Interviewer: What surface does the binder cover on this target, a DUF1254 domain-containing protein from Rhodobacterales?

Designer: A patch of strands and adjoining loops, where aromatic and small hydrophobic side chains lie among many acidic ones. The structures and binding effects here all come from evaluating computer models, not from measurement.

Interviewer: The target sequence is: MRLAFVPLLICLTTPALGQTPREALFPSDVACYLRYYNKEHMAKHPNQRVQEIQVGPDYDQWGDDVLALRIRVSLVNNFDNYFAVAYCDPAGAGLACAMEGDAGSFQLTTARDGAIKIDLGPDGMSFEGESGYMTIEGSKGDDRSFVMPPVPADSCP

The starting design, a 65-residue minibinder, is: SAREILRSHGIQLRLATFQGFAEWLRERGLDADSGQLSPEELVAAFREFRPQFYRQEKARRRRAA

The predicted pose of the binder on its target:
């Protein structure tokens, strides 16, 4: 009955490959992730405003000690693009990201088939575009998380 | 404008970040929109500024947490 403790820490103490969350989510500096939501999806989710979301490295800042991302969003029935930059740090198996300019936060984790998942922090994510400042909410509605497949690098601006 | 020059060179930034850069230049006796800096000089100056801005924001997040 009182055998030795099973070491619950085996998975936590020996990351044998040294794969960081950065390496898992951005295995190269050309990784790009994009999700487009078609009309059928949008009809089923009337509280979703985001029609397309794109995440990739901010190549102007991408370096060994800086994990910077560019994020582009478009909204349903809106041709404008909204842009933001975020900075990420390791957090467990994923990344915790803060939007430049105190504009919100999100978490990044791996998903199936090489996709990533974004989960918005409680203050959401704020963006800037030609039509002004725009915020997607993290505490309510249908813009709180996105699963984004990888796409070719030339699909990232 | 200086902000447009930065964007045309592939730099994504928000208005608040540009305002911080303009202030950083003023502390050094420079005006972002005066034409004193060539586009190449403006871009180089911004790339010197931005790591400092990042560190300041990171420190602010730590204090707010």

Take L15R/R50F first. Is it predicted to enhance binding?

Designer: Binder L15, in helix 2, hydrogen-bonds through its backbone to target E128. Binder R50, in helix 3, touches target Q61, hydrogen-bonds to Y87 and forms a salt bridge with E100. No, predicted binding falls sharply, and no reliable pose emerges. Phenylalanine cannot replace those polar bonds, though either edit could be responsible.

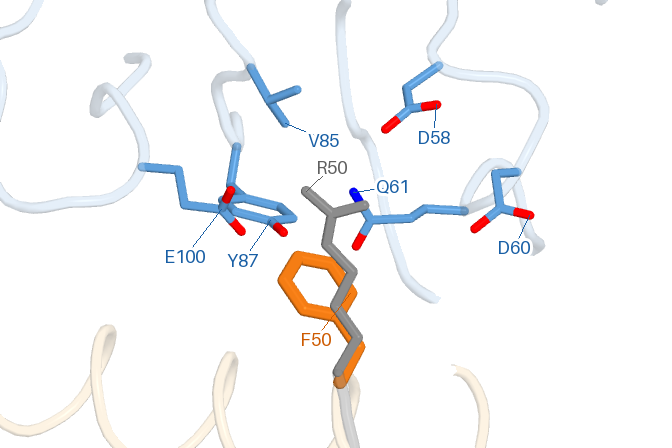
R50F overlaid on the earlier pose near target Q61, Y87 and E100, with the old side chain gray, the new one orange and target residues blue. Dashes in these pictures mark polar contacts in a single prediction; the text follows the consensus of the predictions, so the two can differ.

Interviewer: Classify Q12I by predicted affinity.

Designer: Q12, in the binder's loop between helices 1 and 2, rests against target R70, F83 and V85. Strongly affinity-reducing in the model, with no dependable pose. Isoleucine looks suited to those largely hydrophobic neighbors, so the contacts don't explain it.

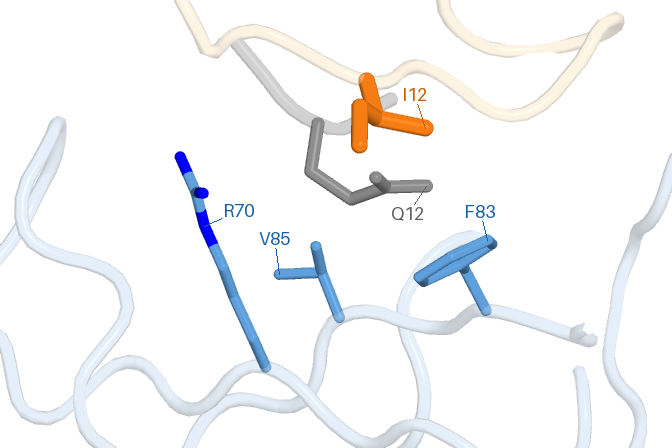
Q12I overlaid on the earlier pose beside target R70, F83 and V85.

Interviewer: Is G10D/K58H a predicted upgrade?

Designer: Loop residue G10 makes a backbone hydrogen bond to target R70, and K58 in helix 3 pairs with target D89. No, a large downgrade, without a settled pose. Mostly uncharged histidine would weaken that pairing, and aspartate adds negative charge near an acidic surface.

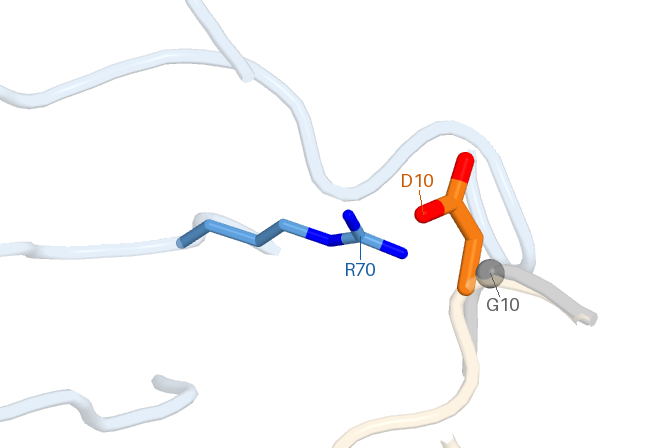
G10D overlaid on the earlier pose beside target R70.

Interviewer: Does I11A/R14Y/F53L enhance modelled binding?

Designer: In the loop, I11 grazes target D60 and R70, while R14 hydrogen-bonds to the target's S126 backbone and to Y133, which it also leans against. F53, in helix 3, lies against target E100. No, it greatly reduces it, and placement becomes uncertain. The edits' effects can't be separated here.

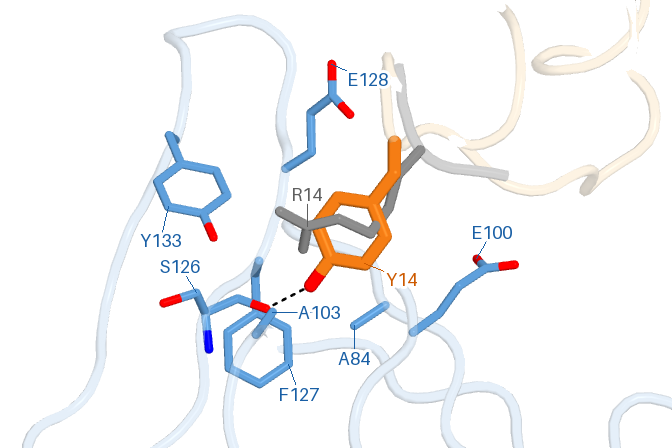
R14Y with target S126, E128 and Y133.

Interviewer: How would you classify R14Y alone?

Designer: It replaces that same arginine beside target S126 and Y133. Strongly affinity-reducing by prediction, again without a trustworthy pose. In this setting the binder may depend on arginine's charge or hydrogen bonds.

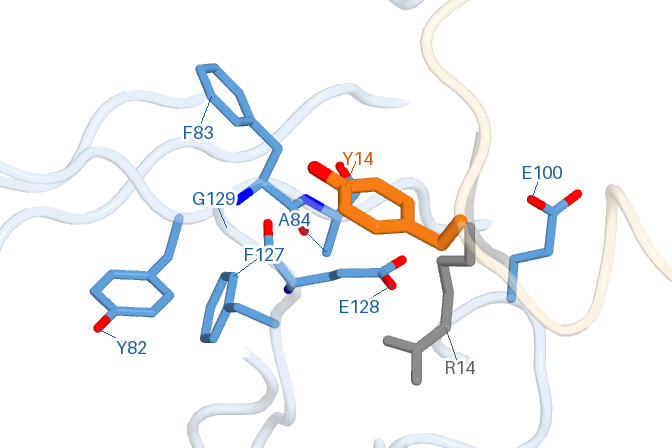
R14Y overlaid on the earlier pose near target A84, F127 and E128.

Interviewer: Is L15K/R62M an upgrade?

Designer: L15 has its backbone bond to target E128, while R62 in helix 3 has no lasting partner. No, a steep predicted downgrade, with no convincing pose. Lysine could keep a backbone bond, so perhaps the leucine side chain supports the binder's own fold.

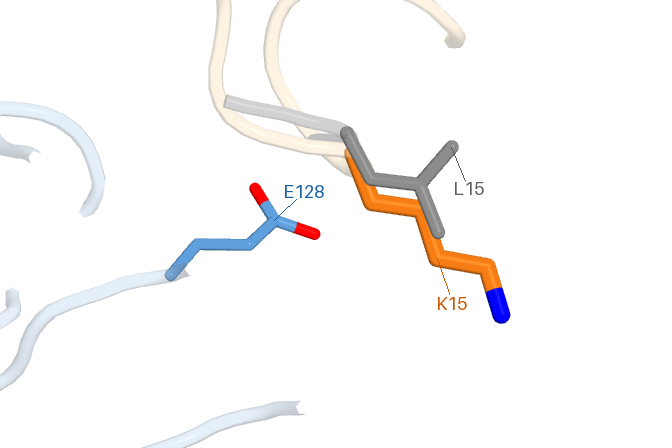
L15K overlaid on the earlier pose beside target E128.

Interviewer: Does R3I/G10A/Q12I enhance predicted binding?

Designer: R3, in helix 1, forms a salt bridge with target E128. G10 bonds to target R70, and Q12 meets R70, F83 and V85. Yes, it enhances it, and this becomes the working design. I3 loses steady contact, A10 keeps the backbone bond, and I12 adds target A84 to the old neighbors. Binder E57 also ends up near the like-charged target D102. Hydrophobic packing may help, but Q12I alone fares badly, so the gain belongs to the combination.

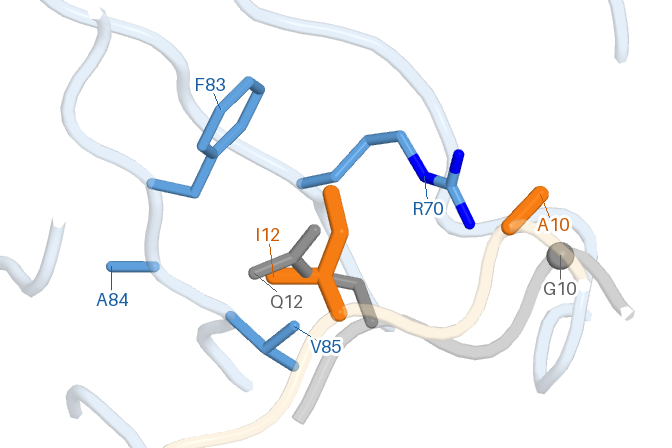
Q12I and G10A with target R70, F83, A84 and V85.

Interviewer: Classify I12V/R14K/L15V against that.

Designer: I12 covers that patch, and L15 bonds to target E128. R14 now salt-bridges to E128, touches Y133 and bonds to the S126 backbone. Strongly affinity-reducing, the model says, with no reliable pose. Every replacement is smaller, which may loosen the fit around the loop.

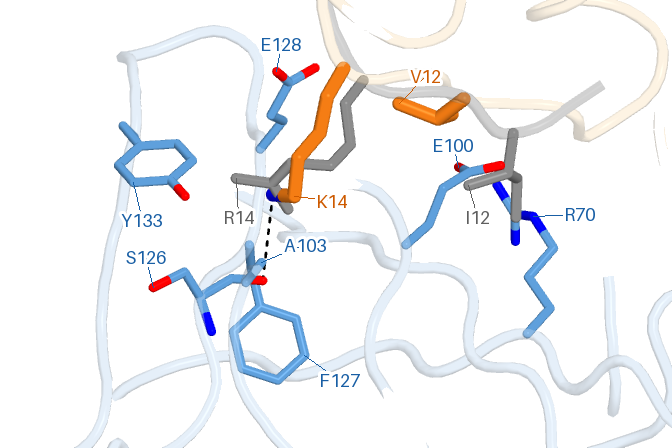
R14K and I12V with target R70, S126, E128 and Y133.

Interviewer: Is F53L by itself an upgrade?

Designer: F53 lies against target E100. No, a large predicted downgrade, leaving the pose unresolved. This version of the binder may need the ring's bulk, though that contact alone hardly explains such a drop.

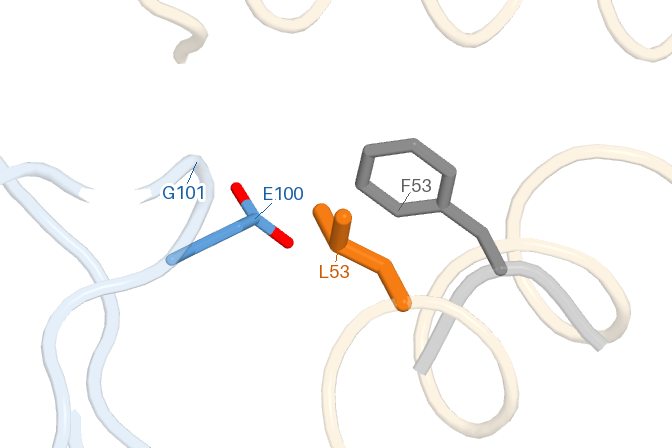
F53L with target E100 and G101.

Interviewer: Does R14K/R50Y/R62F enhance binding?

Designer: R14 engages target S126, E128 and Y133. R50 meets target Q61 and E100, and R62 has no regular partner. No, computed binding drops heavily, without a credible pose. Tyrosine cannot form the E100 salt bridge, which is one possible cause.

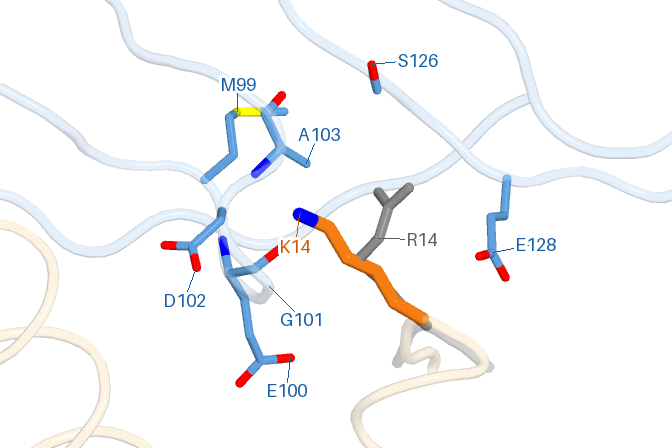
R14K overlaid on the earlier pose near target E100, S126 and E128.

Interviewer: Where does L15K/R60K/R61K fall?

Designer: L15 bonds to target E128. In helix 3, R60 pairs with target D102 and R61 rests on target A98. It is predicted to be strongly affinity-reducing, with no firm placement. The lysines at 60 and 61 preserve charge, so arginine's shape may matter, or losing L15 may be enough.

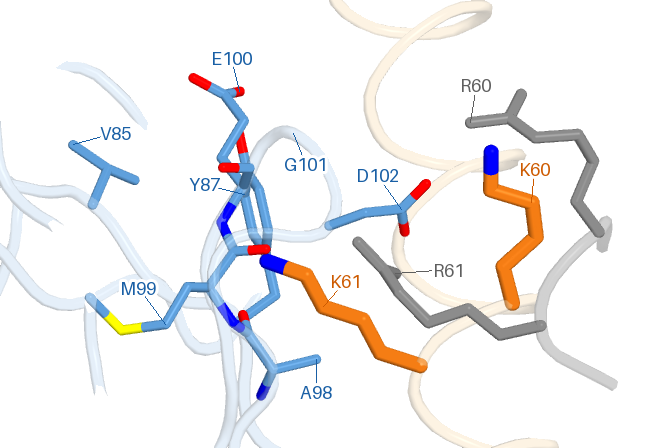
R61K and R60K overlaid on the earlier pose near target A98 and D102.

Interviewer: Is R14Y/E27R an upgrade?

Designer: R14 holds target S126, E128 and Y133, while E27 in helix 2 makes no steady contact. Yes, a large predicted upgrade, and the new working design. Y14 keeps the S126 backbone bond and nestles among target A84, E100, A103, F127, E128 and Y133. Its broad ring plausibly makes up for the lost salt bridge. R27 has no steady partner either, but its charge may suit the acidic target. Since R14Y fares badly in the starting design, it seems to need E27R, the earlier edits, or both.

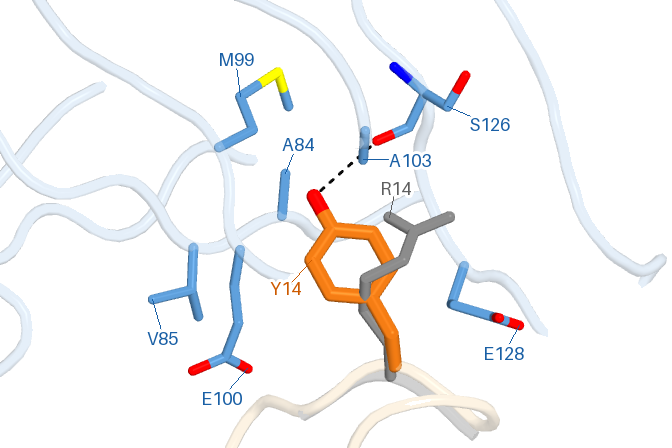
R14Y with target A84, E100, A103, S126 and E128.

Interviewer: Does F53I/E57L enhance binding?

Designer: F53 touches target E100, and E57, a turn further along helix 3, hydrogen-bonds to the target's G101 backbone. No, predicted binding is much reduced. I53 still touches E100, but L57 shifts to target Y87. New salt bridges join binder R7 to target E128 and binder R61 to target D89, and binder Y54 bonds to the target's D65 backbone. These apparently don't compensate, and the lost G101 bond may be the cost.

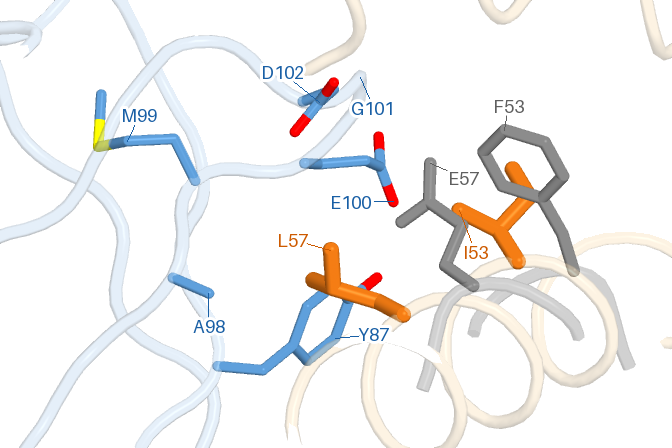
E57L and F53I with target Y87, E100 and G101.

Interviewer: Classify Y14W/F53L/E57R.

Designer: Y14 occupies its niche and bonds to target S126, F53 meets E100, and E57 bonds to G101. Strongly affinity-reducing in the prediction. W14 bonds to the target's E100 backbone instead and leaves A84, while L53 loses steady contact. R57 trades G101 for a salt bridge with target D102, and binder R61 pairs with target D89. Extra charge pairs seem unable to replace the original fit.

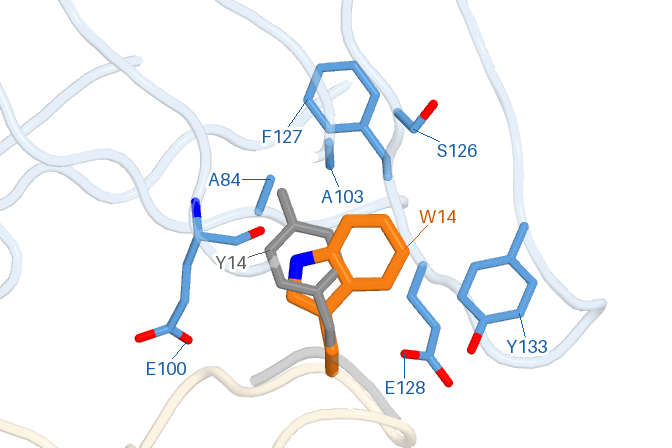
Y14W with target E100, A103, F127, E128 and Y133.

Interviewer: Is F53L alone an upgrade on the present working design?

Designer: F53 still sits against target E100. Yes, a predicted upgrade, and it is carried forward. L53 keeps that contact, binder I11 settles against target D60, and binder Y14 lets go of target Y133. With Y14 and R27 present, the smaller side chain may let the binder seat differently, which could explain the reversal.

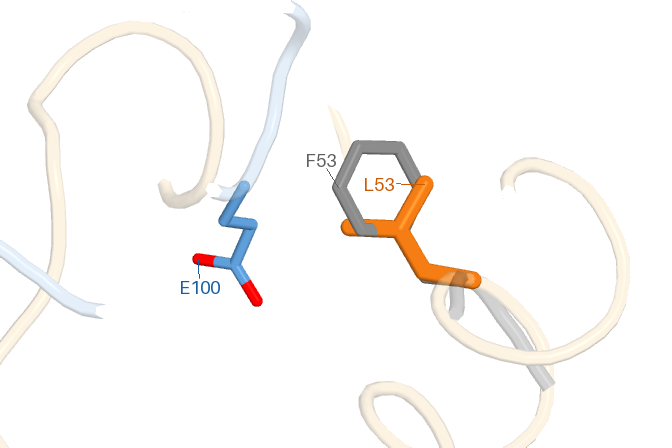
F53L beside target E100.

Interviewer: Does R47K/E57F enhance binding?

Designer: R47, in helix 3, forms a salt bridge with target D60, and E57 bonds to target G101. No, modelled binding falls steeply, with no dependable pose. Phenylalanine cannot make glutamate's hydrogen bond, and lysine may reach D60 less well.

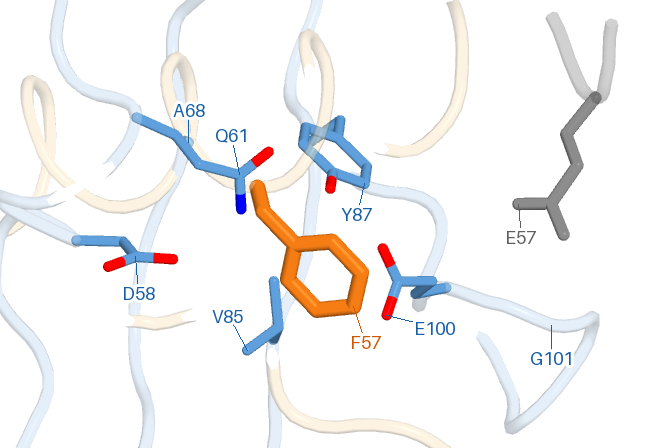
E57F overlaid on the earlier pose near target Y87, E100 and G101.

Interviewer: How do you classify Y14K/R47K/R50I?

Designer: Y14 fills its niche by target F127, R47 pairs with target D60, and R50 meets target Q61 and E100. Strongly affinity-reducing as computed, and the pose is uncertain. Losing both the ring and the E100 salt bridge probably weakens separate anchors at once.

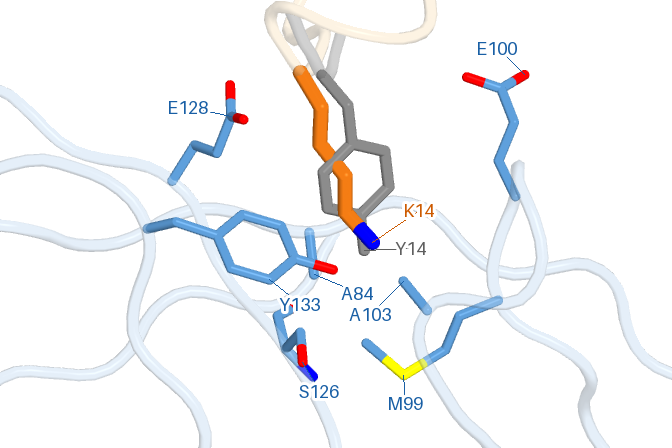
Y14K overlaid on the earlier pose near target A84, A103, S126 and E128.

Interviewer: Is Y54F/R60L an upgrade?

Designer: Y54, in helix 3, lies against target V66 and Y87, and R60 pairs with target D102. No, a large predicted downgrade, without a reliable pose. Phenylalanine keeps the ring, so the lost salt bridge is a natural suspect, though the hydroxyl may matter too.

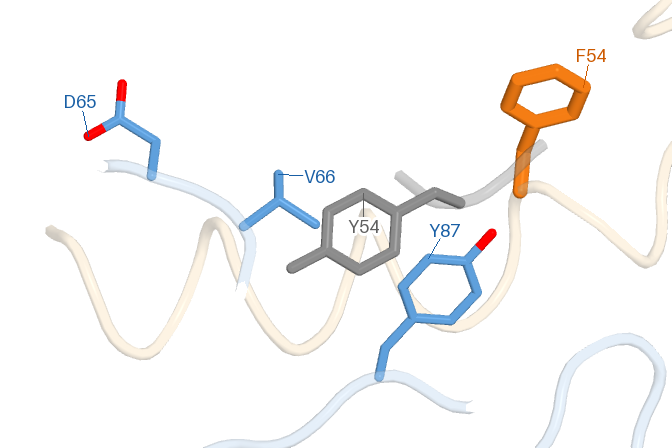
Y54F overlaid on the earlier pose beside target D65, V66 and Y87.

Interviewer: Which design comes out best overall?

Designer: The one carrying R3I/G10A/Q12I/R14Y/E27R/F53L. It has a confidently modelled interface and is predicted to bind far better than the start.

Its sequence is: SAIEILRSHAIILYLATFQGFAEWLRRRGLDADSGQLSPEELVAAFREFRPQLYRQEKARRRRAA

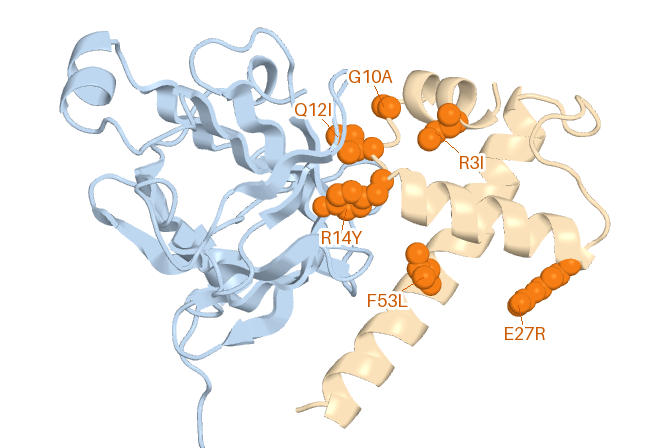
The final complex, with the target pale blue, the binder pale orange and side chains that differ from the start as orange spheres.

Interviewer: So what does this target want from a binder?

Designer: The predictions favor a snug loop, with isoleucine at binder position 12 against target R70, F83 and V85, and tyrosine at 14 among A84, A103 and F127, bonded to the S126 backbone. Next to it, binder L15 and T17 hydrogen-bond to target E128 and E100.

They also favor positive side chains facing the target's acids: binder R7 with target E128, R47 with D60, R50 with E100, K58 with D89 and R60 with D102. Helix 3 further supplies leucine at 53 against target E100, tyrosine at 54 against V66 and Y87, and glutamate at 57 for the G101 backbone.

Avoid stripping those charges, swapping the interface arginines for lysine, or replacing L15 or E57, although that evidence comes from combined edits. And judge each edit in context, because Q12I, R14Y and F53L each lower predicted binding alone in one setting yet all belong to the best design.